# Substitutions in a minibinder against a Caulobacteraceae metal-binding protein

The surface covered by the binder consisted mostly of loops on a metal-binding protein from Caulobacteraceae. Cysteine- and serine-containing segments lay beside a stretch rich in methionine, isoleucine, proline and glycine, offering both nonpolar side chains and exposed backbone. The 64-residue minibinder met this surface mainly through its second and fourth helices and the loop preceding the fourth.

Target sequence: MTRFTPVSPMARRTVLLGAAAAATLLAGCAKAADPLAIQVYKTPVCACCGKWIDALASAGLKPRVSVLNDLTSVRATYGVPDALSSCHTARIGGYTIEGHVPPADILRLLRERPKALGLVLPGMPIGSPGMEIAGAPSEPYATLLLLDAKGSTRVFARHG

Starting binder sequence: MNILERLYKNGDITDSMFSEIKYRLEVEQGGDYSAEGIRAVLEKHFTPAAAEVIYERVLEVAAQ

Computed backbone of the complex, before any changes:
Amino acid sequence: MTRFTPVSPMARRTVLLGAAAAATLLAGCAKAADPLAIQVYKTPVCACCGKWIDALASAGLKPRVSVLNDLTSVRATYGVPDALSSCHTARIGGYTIEGHVPPADILRLLRERPKALGLVLPGMPIGSPGMEIAGAPSEPYATLLLLDAKGSTRVFARHG
Amino acid sequence: MNILERLYKNGDITDSMFSEIKYRLEVEQGGDYSAEGIRAVLEKHFTPAAAEVIYERVLEVAAQ
């Protein structure tokens, strides 16, 4: 991108190419959904928003919570295997987030945009967001990239 | 109050722990809020470290 527009024909063509590229990028950005909006679906027995939702908000994500009697349709639509299910499922940027995934991992996911269904964090590890309890040391854990609806995963981030 | 509610009110477990345990007790344990029902949930759905810490607190509350 040039810092100013010389009067030469070649500099004018360079500016036009830059302008065309910028117009293409702006058109794409103008149609993008809010990249920080995160939709959380939960059941009624999931009685509270939890510290995880607060951690999402504190990191600058914009959580919205919908209460559904049954998450089966949401999980089927977004490819969450039953074995990885919990009392809530979240959606952001075309990805599914299952479990107490750290907000920093979600932000990295949105930045890198790997080919995957989303992120999962099994087992409710002590020290994951919303699982911090007094008198108990945090344990090491990994956020997993969910690759397909059959439950294939690989490590996305290690914590602890 | 049942054991799970006492843990929550005492601050022995977080909102998220309460919600997940309650969910699993209702859908998998037939609404069995005893220490045994809670143990079954912890062993199946929590890491060994988390299950151990939470169940020690279950036993402390149940002994009161």
């Amino acid at each position: 991108m040039t810092r100013f527009t010389p009067v030469s024909p070649m500099a004018r063509r360079t500016v036009l190419l830059g302008a065309a590229a910028a117009a293409t990028l702006l058109a794409g950005c103008a149609k993008a959904a809010d990249p920080l909006a995160i939709q959380v679906y939960k059941t009624p027995v999931c009685a509270c928003c939890g510290k995880w939702i607060d951690a999402l908000a504190s990191a600058g994500l914009k959580p919205r919570v919908s209460v559904l009697n049954d998450l089966t349709s949401v999980r089927a639509t977004y490819g969450v295997p039953d074995a990885l299910s919990s009392c809530h499922t979240a959606r952001i940027g075309g990805y599914t987030i299952e479990g107490h995934v750290p907000p920093a991992d979600i932000l990295r996911l949105l930045r890198e945009r790997p080919k995957a269904l989303g992120l999962v964090l099994p087992g409710m590890p002590i020290g994951s967001p919303g699982m911090e309890i007094a008198g108990a040391p945090s344990e090491p854990y990994a956020t997993l990239l969910l690759l397909d609806a059959k439950g294939s995963t690989r490590v996305f981030a290690r914590h602890g | 109050m049942n054991i799970l509610e006492r843990l929550y009110k005492n601050g022995d477990i977080t909102d998220s722990m309460f919600s997940e345990i309650k969910y699993r007790l209702e859908v998998e344990q037939g609404g069995d809020y005893s220490a045994e029902g809670i143990r079954a949930v912890l062993e199946k759905h929590f890491t060994p470290a988390a299950a151990e810490v939470i169940y020690e607190r279950v036993l402390e509350v149940a002994a009161q």

All structures and effects on binding were computed, not measured. Each variant carried substitutions in the binder and was compared with the baseline, the best design up to that point.

## p.Phe46His

With p.Phe46His, predicted binding was far weaker. The binder's loop residue Phe46 had rested against target Met124 and Met131, whereas the variant could not be placed reliably. A polar imidazole probably suited these methionines poorly.

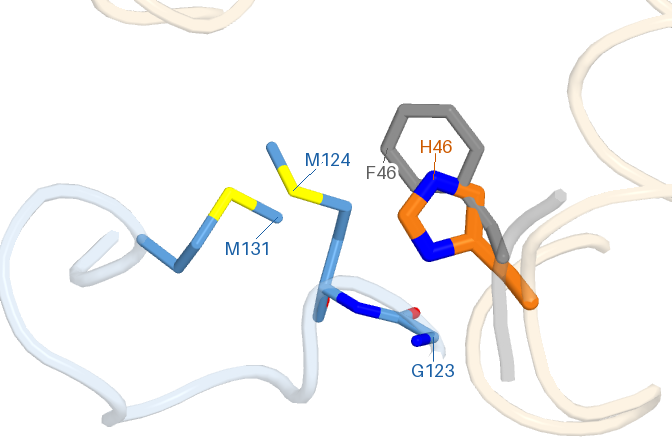
The p.Phe46His variant laid onto the earlier pose near target Met124 and Met131, with the old side chain gray, the new one orange and target residues blue. Here and below, any dashes link polar atoms that lie close in one sampled model; a bond that most other predictions lack is treated as absent in the text.

## p.His45Arg

Predicted affinity rose with p.His45Arg, which became the baseline. In the binder's third helix, His45 had only grazed target Gly123 and Met124. Arginine formed a salt bridge with target Asp82 and hydrogen-bonded to its backbone. Its reach and positive charge plausibly explained the gain, even though binder Glu28 now lay near the like-charged Asp82.

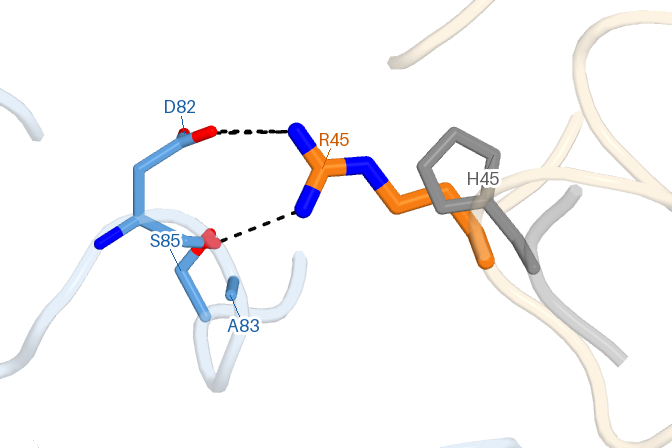
The p.His45Arg site with target Asp82, Ala83 and Ser85.

## p.Tyr23Phe

The p.Tyr23Phe variant came out behind in the prediction and was discarded. On the binder's second helix, the ring still contacted target Thr43, Val45 and Cys87, but removing the hydroxyl eliminated a hydrogen bond to target Arg75, the likely cause.

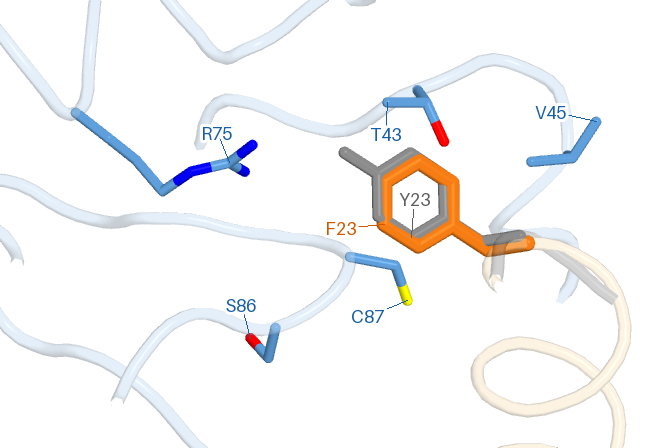
The p.Tyr23Phe site with target Thr43, Val45, Arg75 and Cys87.

## p.Phe46Gln

Predicted affinity fell steeply with p.Phe46Gln, and the baseline stood. The binder's phenylalanine had lain against target Met124, but glutamine yielded no dependable complex. As with histidine, a polar group appeared unwelcome here.

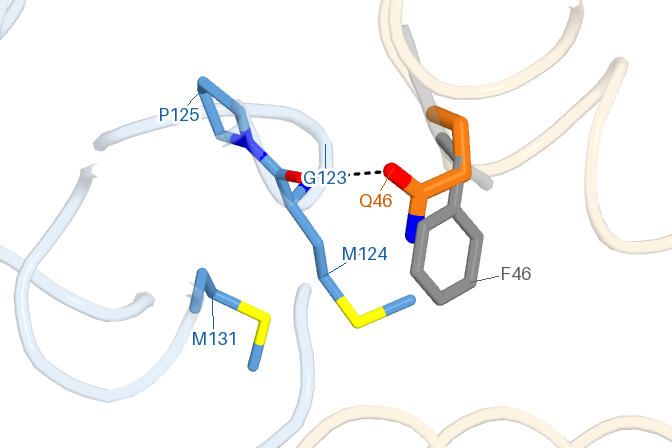
The p.Phe46Gln site with target Met124 and Met131.

## p.Ser16Asn

The substitution p.Ser16Asn was expected to hurt binding and was dropped. Ser16, in the binder's second helix, had only brushed target His100, Met124 and Gly130. Asparagine pressed against target Gly50, His100 and Gly130 without forming hydrogen bonds, so it may have buried an unsatisfied amide. Binder Thr14 also lost contact with target Met131.

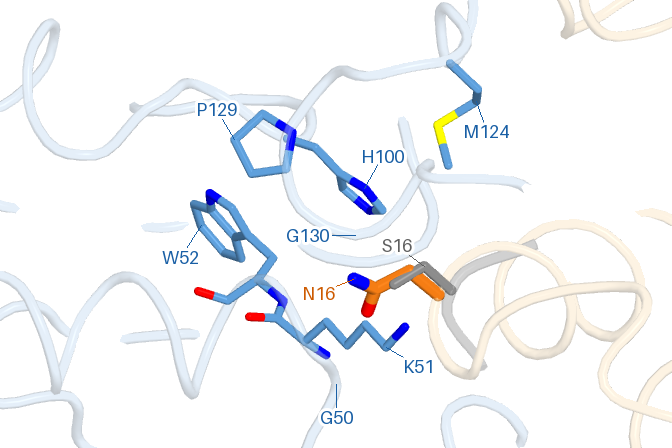
The p.Ser16Asn site with target Gly50, His100 and Gly130.

## p.Phe46Met

For p.Phe46Met, predicted binding was weaker, so phenylalanine stayed. Methionine preserved the contact with target Met124, but binder Arg45 lost its bonds to target Asp82, and binder Thr47 its backbone hydrogen bond to target Gly123. The flexible side chain may have supported the loop less well, and new packing by the second helix did not compensate.

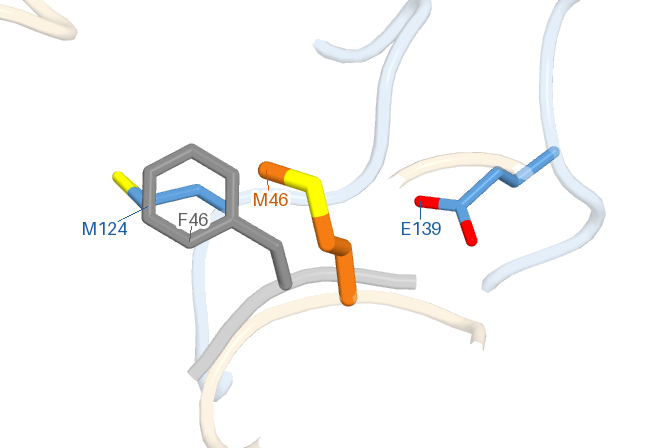
The p.Phe46Met site with target Met124 and Glu139, the old binder laid onto the new pose.

## p.Arg24Phe and p.Ala50Met

Together, p.Arg24Phe and p.Ala50Met came out ahead in the prediction, and both entered the baseline. In the binder's second helix, position 24 exchanged hydrogen bonding with target Ser85 for packing against Ser86. In the fourth helix, Ala50 had touched only target Ile126, while methionine also reached Met131 and Ile133. Binder Glu20 additionally gained a hydrogen bond to target His100. Greater nonpolar coverage may have contributed, but neither substitution could be credited alone.

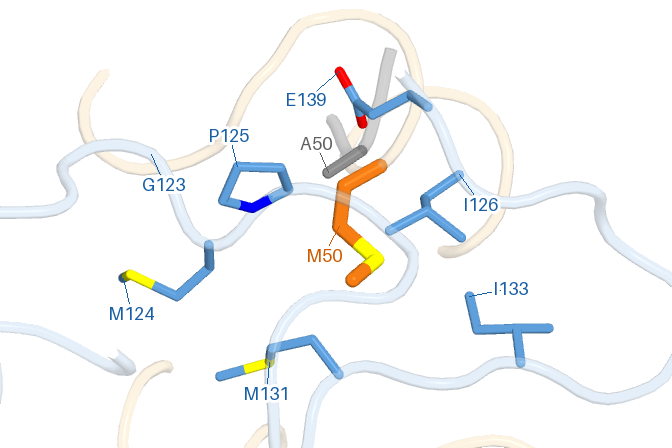
The p.Ala50Met site with target Ile126, Met131 and Ile133.

## p.Tyr23Phe revisited

On this baseline, p.Tyr23Phe again lowered predicted affinity and was set aside. The binder's ring kept target Cys87 and traded Thr43 for Ser86, while the hydrogen bond to Arg75 disappeared. The same loss in both backgrounds strengthened the case for the hydroxyl.

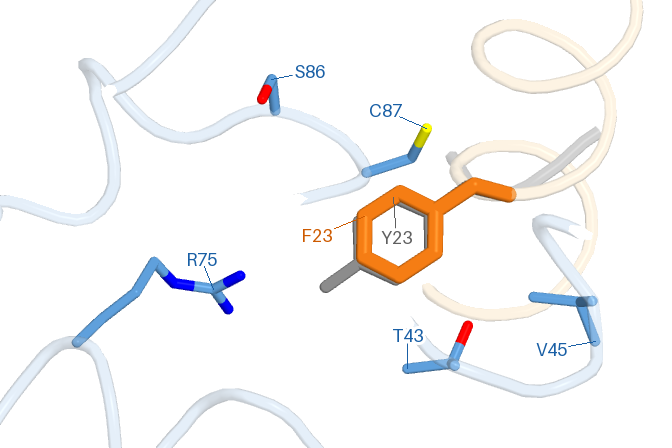
The repeated p.Tyr23Phe substitution with target Thr43, Arg75, Ser86 and Cys87.

## p.Ser16Asp

Predicted binding was stronger with p.Ser16Asp, which was carried forward. Binder Ser16 had by now been touching target Gly130 and hydrogen-bonding to the backbone of Lys51. Aspartate kept both, added hydrogen bonds to the Trp52 backbone and His100, and fitted against Gly50. Backbone NH groups near the start of a helix commonly welcome a carboxylate, which might explain why aspartate differed from the similarly sized, neutral asparagine.

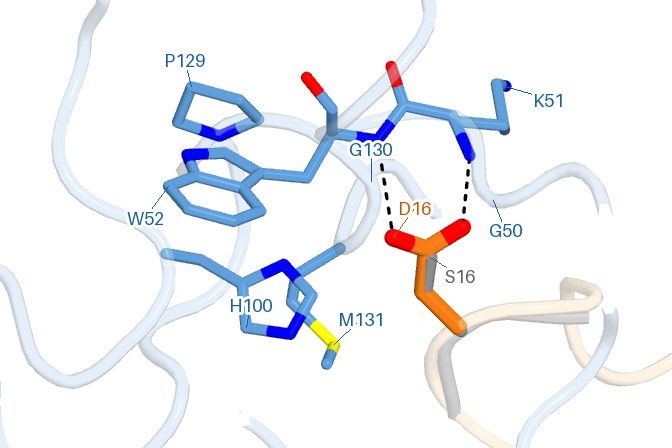
The p.Ser16Asp site with target Gly50, Lys51, Trp52 and His100.

## p.Arg45Asp

The charge reversal p.Arg45Asp reduced predicted affinity and was not kept. Binder Arg45 had hydrogen-bonded to target Ser85 and the Asp82 backbone, whereas aspartate merely skimmed Gly123 and Met124. A short acid could not donate those bonds, and binder Phe24 also parted from target Ser86.

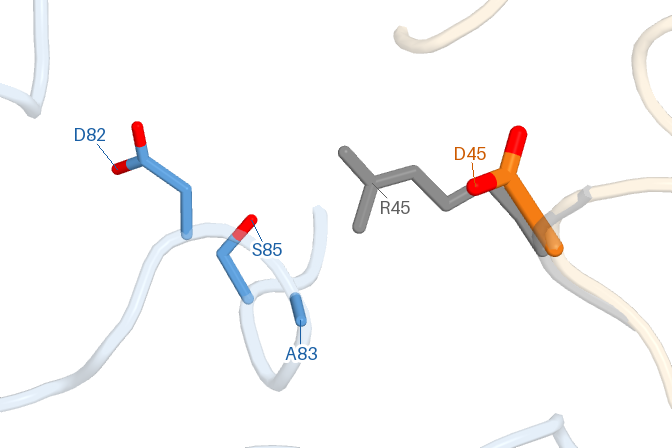
The p.Arg45Asp site with target Asp82 and Ser85.

## p.Met17Ile

The substitution p.Met17Ile was expected to help binding and joined the baseline. Both side chains, on the binder's second helix, lay against target Met131 and Ile133, and binder Val53 gained contact with target Ala136. The stiffer isoleucine may have fitted more snugly, although the contacts alone scarcely explained the gain.

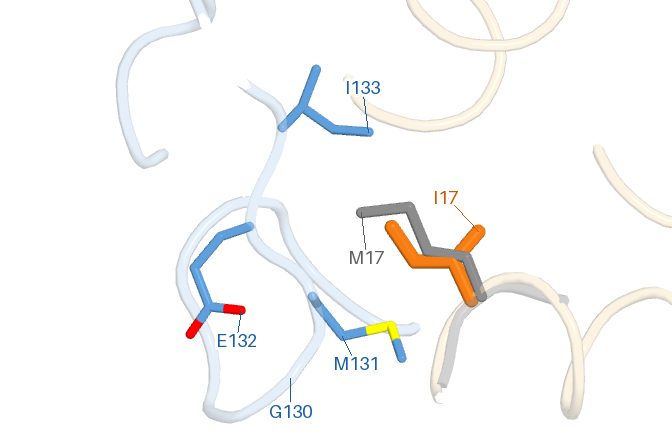
The p.Met17Ile site with target Met131 and Ile133.

## p.Glu20Tyr

The p.Glu20Tyr variant finished far behind in the prediction and was discarded. Tyrosine retained the packing against target Ser86, Cys87 and Met124 at this second-helix position, but lost glutamate's hydrogen bonds to His100 and the Cys87 backbone. Binder Arg45 also released target Ser85. The site appeared to need a carboxylate more than a bulky ring.

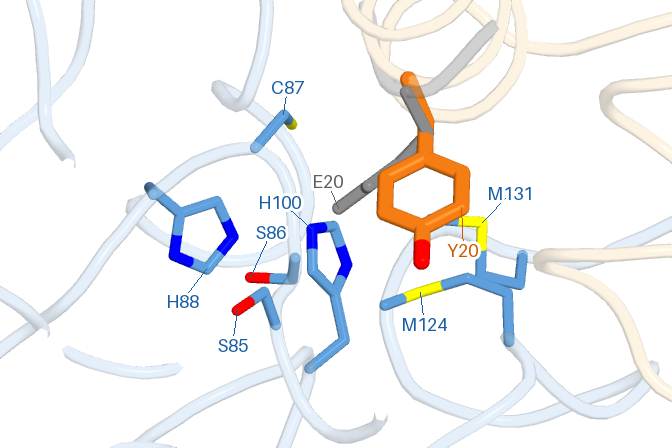
The p.Glu20Tyr site with target Ser86, Cys87, His100 and Met124.

## p.Arg45Met

Predicted affinity dropped sharply with p.Arg45Met, so arginine remained. It had linked the binder to target Asp82 and Ser85, and with methionine no convincing arrangement emerged. Length without the guanidinium seemed insufficient, though the contacts did not explain why methionine fared worse than aspartate.

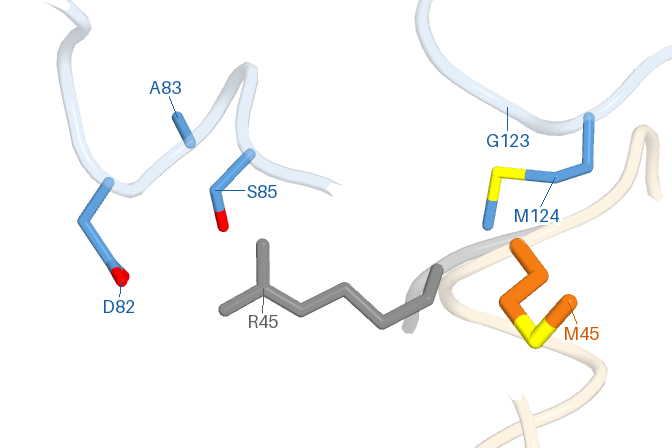
The p.Arg45Met variant laid onto the earlier pose near target Asp82 and Ser85.

## p.Met50Ser

Predicted binding was essentially unchanged by p.Met50Ser, and the baseline kept methionine. Serine retained target Ile126 and gave up Met131 and Ile133, but hydrogen-bonded to the backbone of Gly123 and Met124. Binder Val53 and Ile54 gained contacts with target Ile126 and Ile133, respectively. These gains apparently offset the lost bulk, suggesting that a large residue was not required.

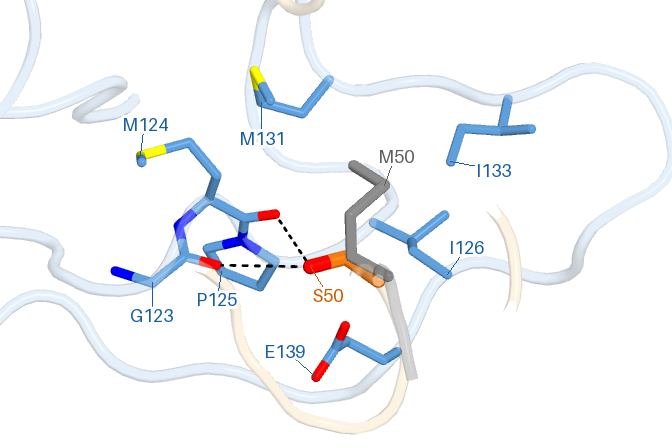
The p.Met50Ser site with target Gly123, Met124, Ile126, Met131 and Ile133.

## p.Phe46Val

The p.Phe46Val variant came out about level in the prediction and was not adopted. Valine still touched target Met124, now joined by binder Ile17 and Met50, while hydrogen bonds from binder Glu20 to target His100 and from binder Arg45 to target Ser85 were lost. Aromaticity thus seemed dispensable, provided the side chain was nonpolar and fairly rigid.

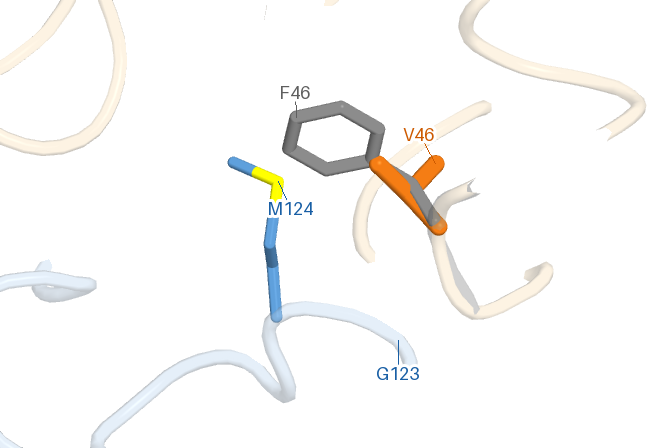
The p.Phe46Val site with target Gly123 and Met124.

## p.Tyr23Gln

With p.Tyr23Gln, predicted binding was much weaker, and tyrosine was retained. The binder's ring had contacted target Thr43, Leu71, Ser86 and Cys87, with its hydroxyl bonded to Arg75, while the glutamine variant had no reliable placement. Since phenylalanine had cost less, the ring probably mattered as well as the hydroxyl.

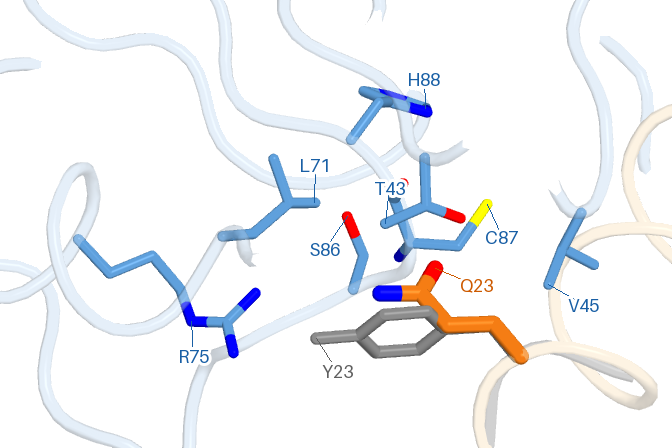
The p.Tyr23Gln variant laid onto the earlier pose near target Thr43, Leu71, Arg75 and Cys87.

## p.Glu26Met

Predicted affinity fell with p.Glu26Met, leaving the baseline in place. Both residues on the binder's second helix touched target Val45, so added hydrophobicity brought no new partner. Binder Val53 lost target Ala136, but the contacts gave no clear explanation.

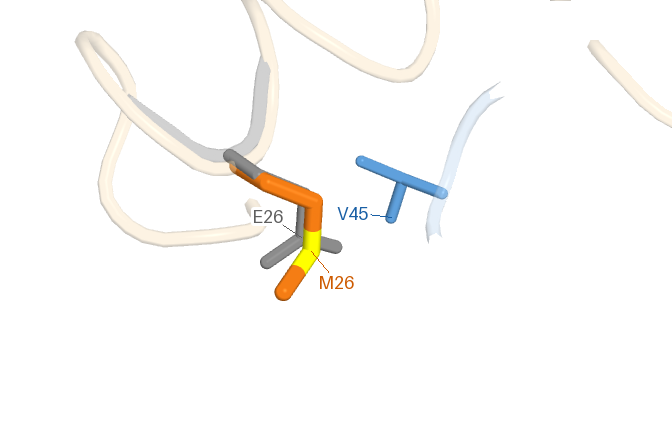
The p.Glu26Met site with target Val45.

## The final design and what the target wants

The best design combined p.Ser16Asp, p.Met17Ile, p.Arg24Phe, p.His45Arg and p.Ala50Met. Its predicted binding was far stronger than that of the starting design, and its interface was modelled with confidence.

Final binder sequence: MNILERLYKNGDITDDIFSEIKYFLEVEQGGDYSAEGIRAVLEKRFTPAMAEVIYERVLEVAAQ

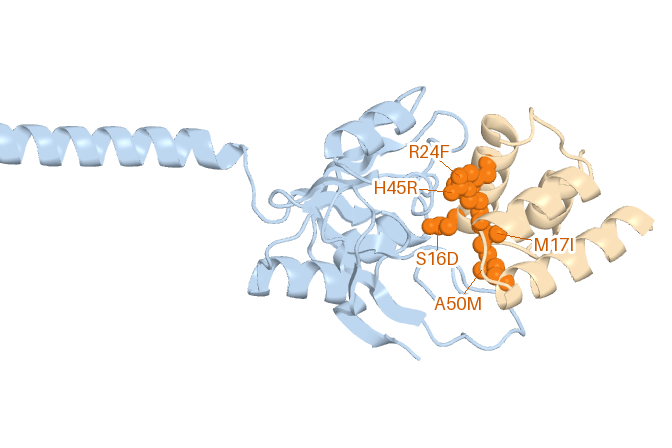
The final complex, with the target pale blue, the binder pale orange and side chains that differ from the start as orange spheres.

The predictions favored specific polar anchors beside a nonpolar patch. Binder Asp16 and Glu20 supplied carboxylates to target His100 and nearby backbone. Binder Tyr23 provided a ring for packing and a hydroxyl for target Arg75, and binder Arg45 a long cation for target Asp82 and Ser85. Against the target's Met124, Met131 and Ile133, the predictions favored isoleucine at binder position 17 and phenylalanine or valine at 46. Position 50 accepted methionine or serine, while the separate value of binder Phe24 remained unresolved. Binder Thr47 hydrogen-bonded to target Gly123 and Glu139 but was never varied.

The predictions argued against polar residues or methionine at binder position 46, asparagine at 16, tyrosine at 20 and methionine at 26, and against giving up Tyr23 or Arg45. At those polar anchors, they favored matching the target's hydrogen-bonding groups over simply adding contact.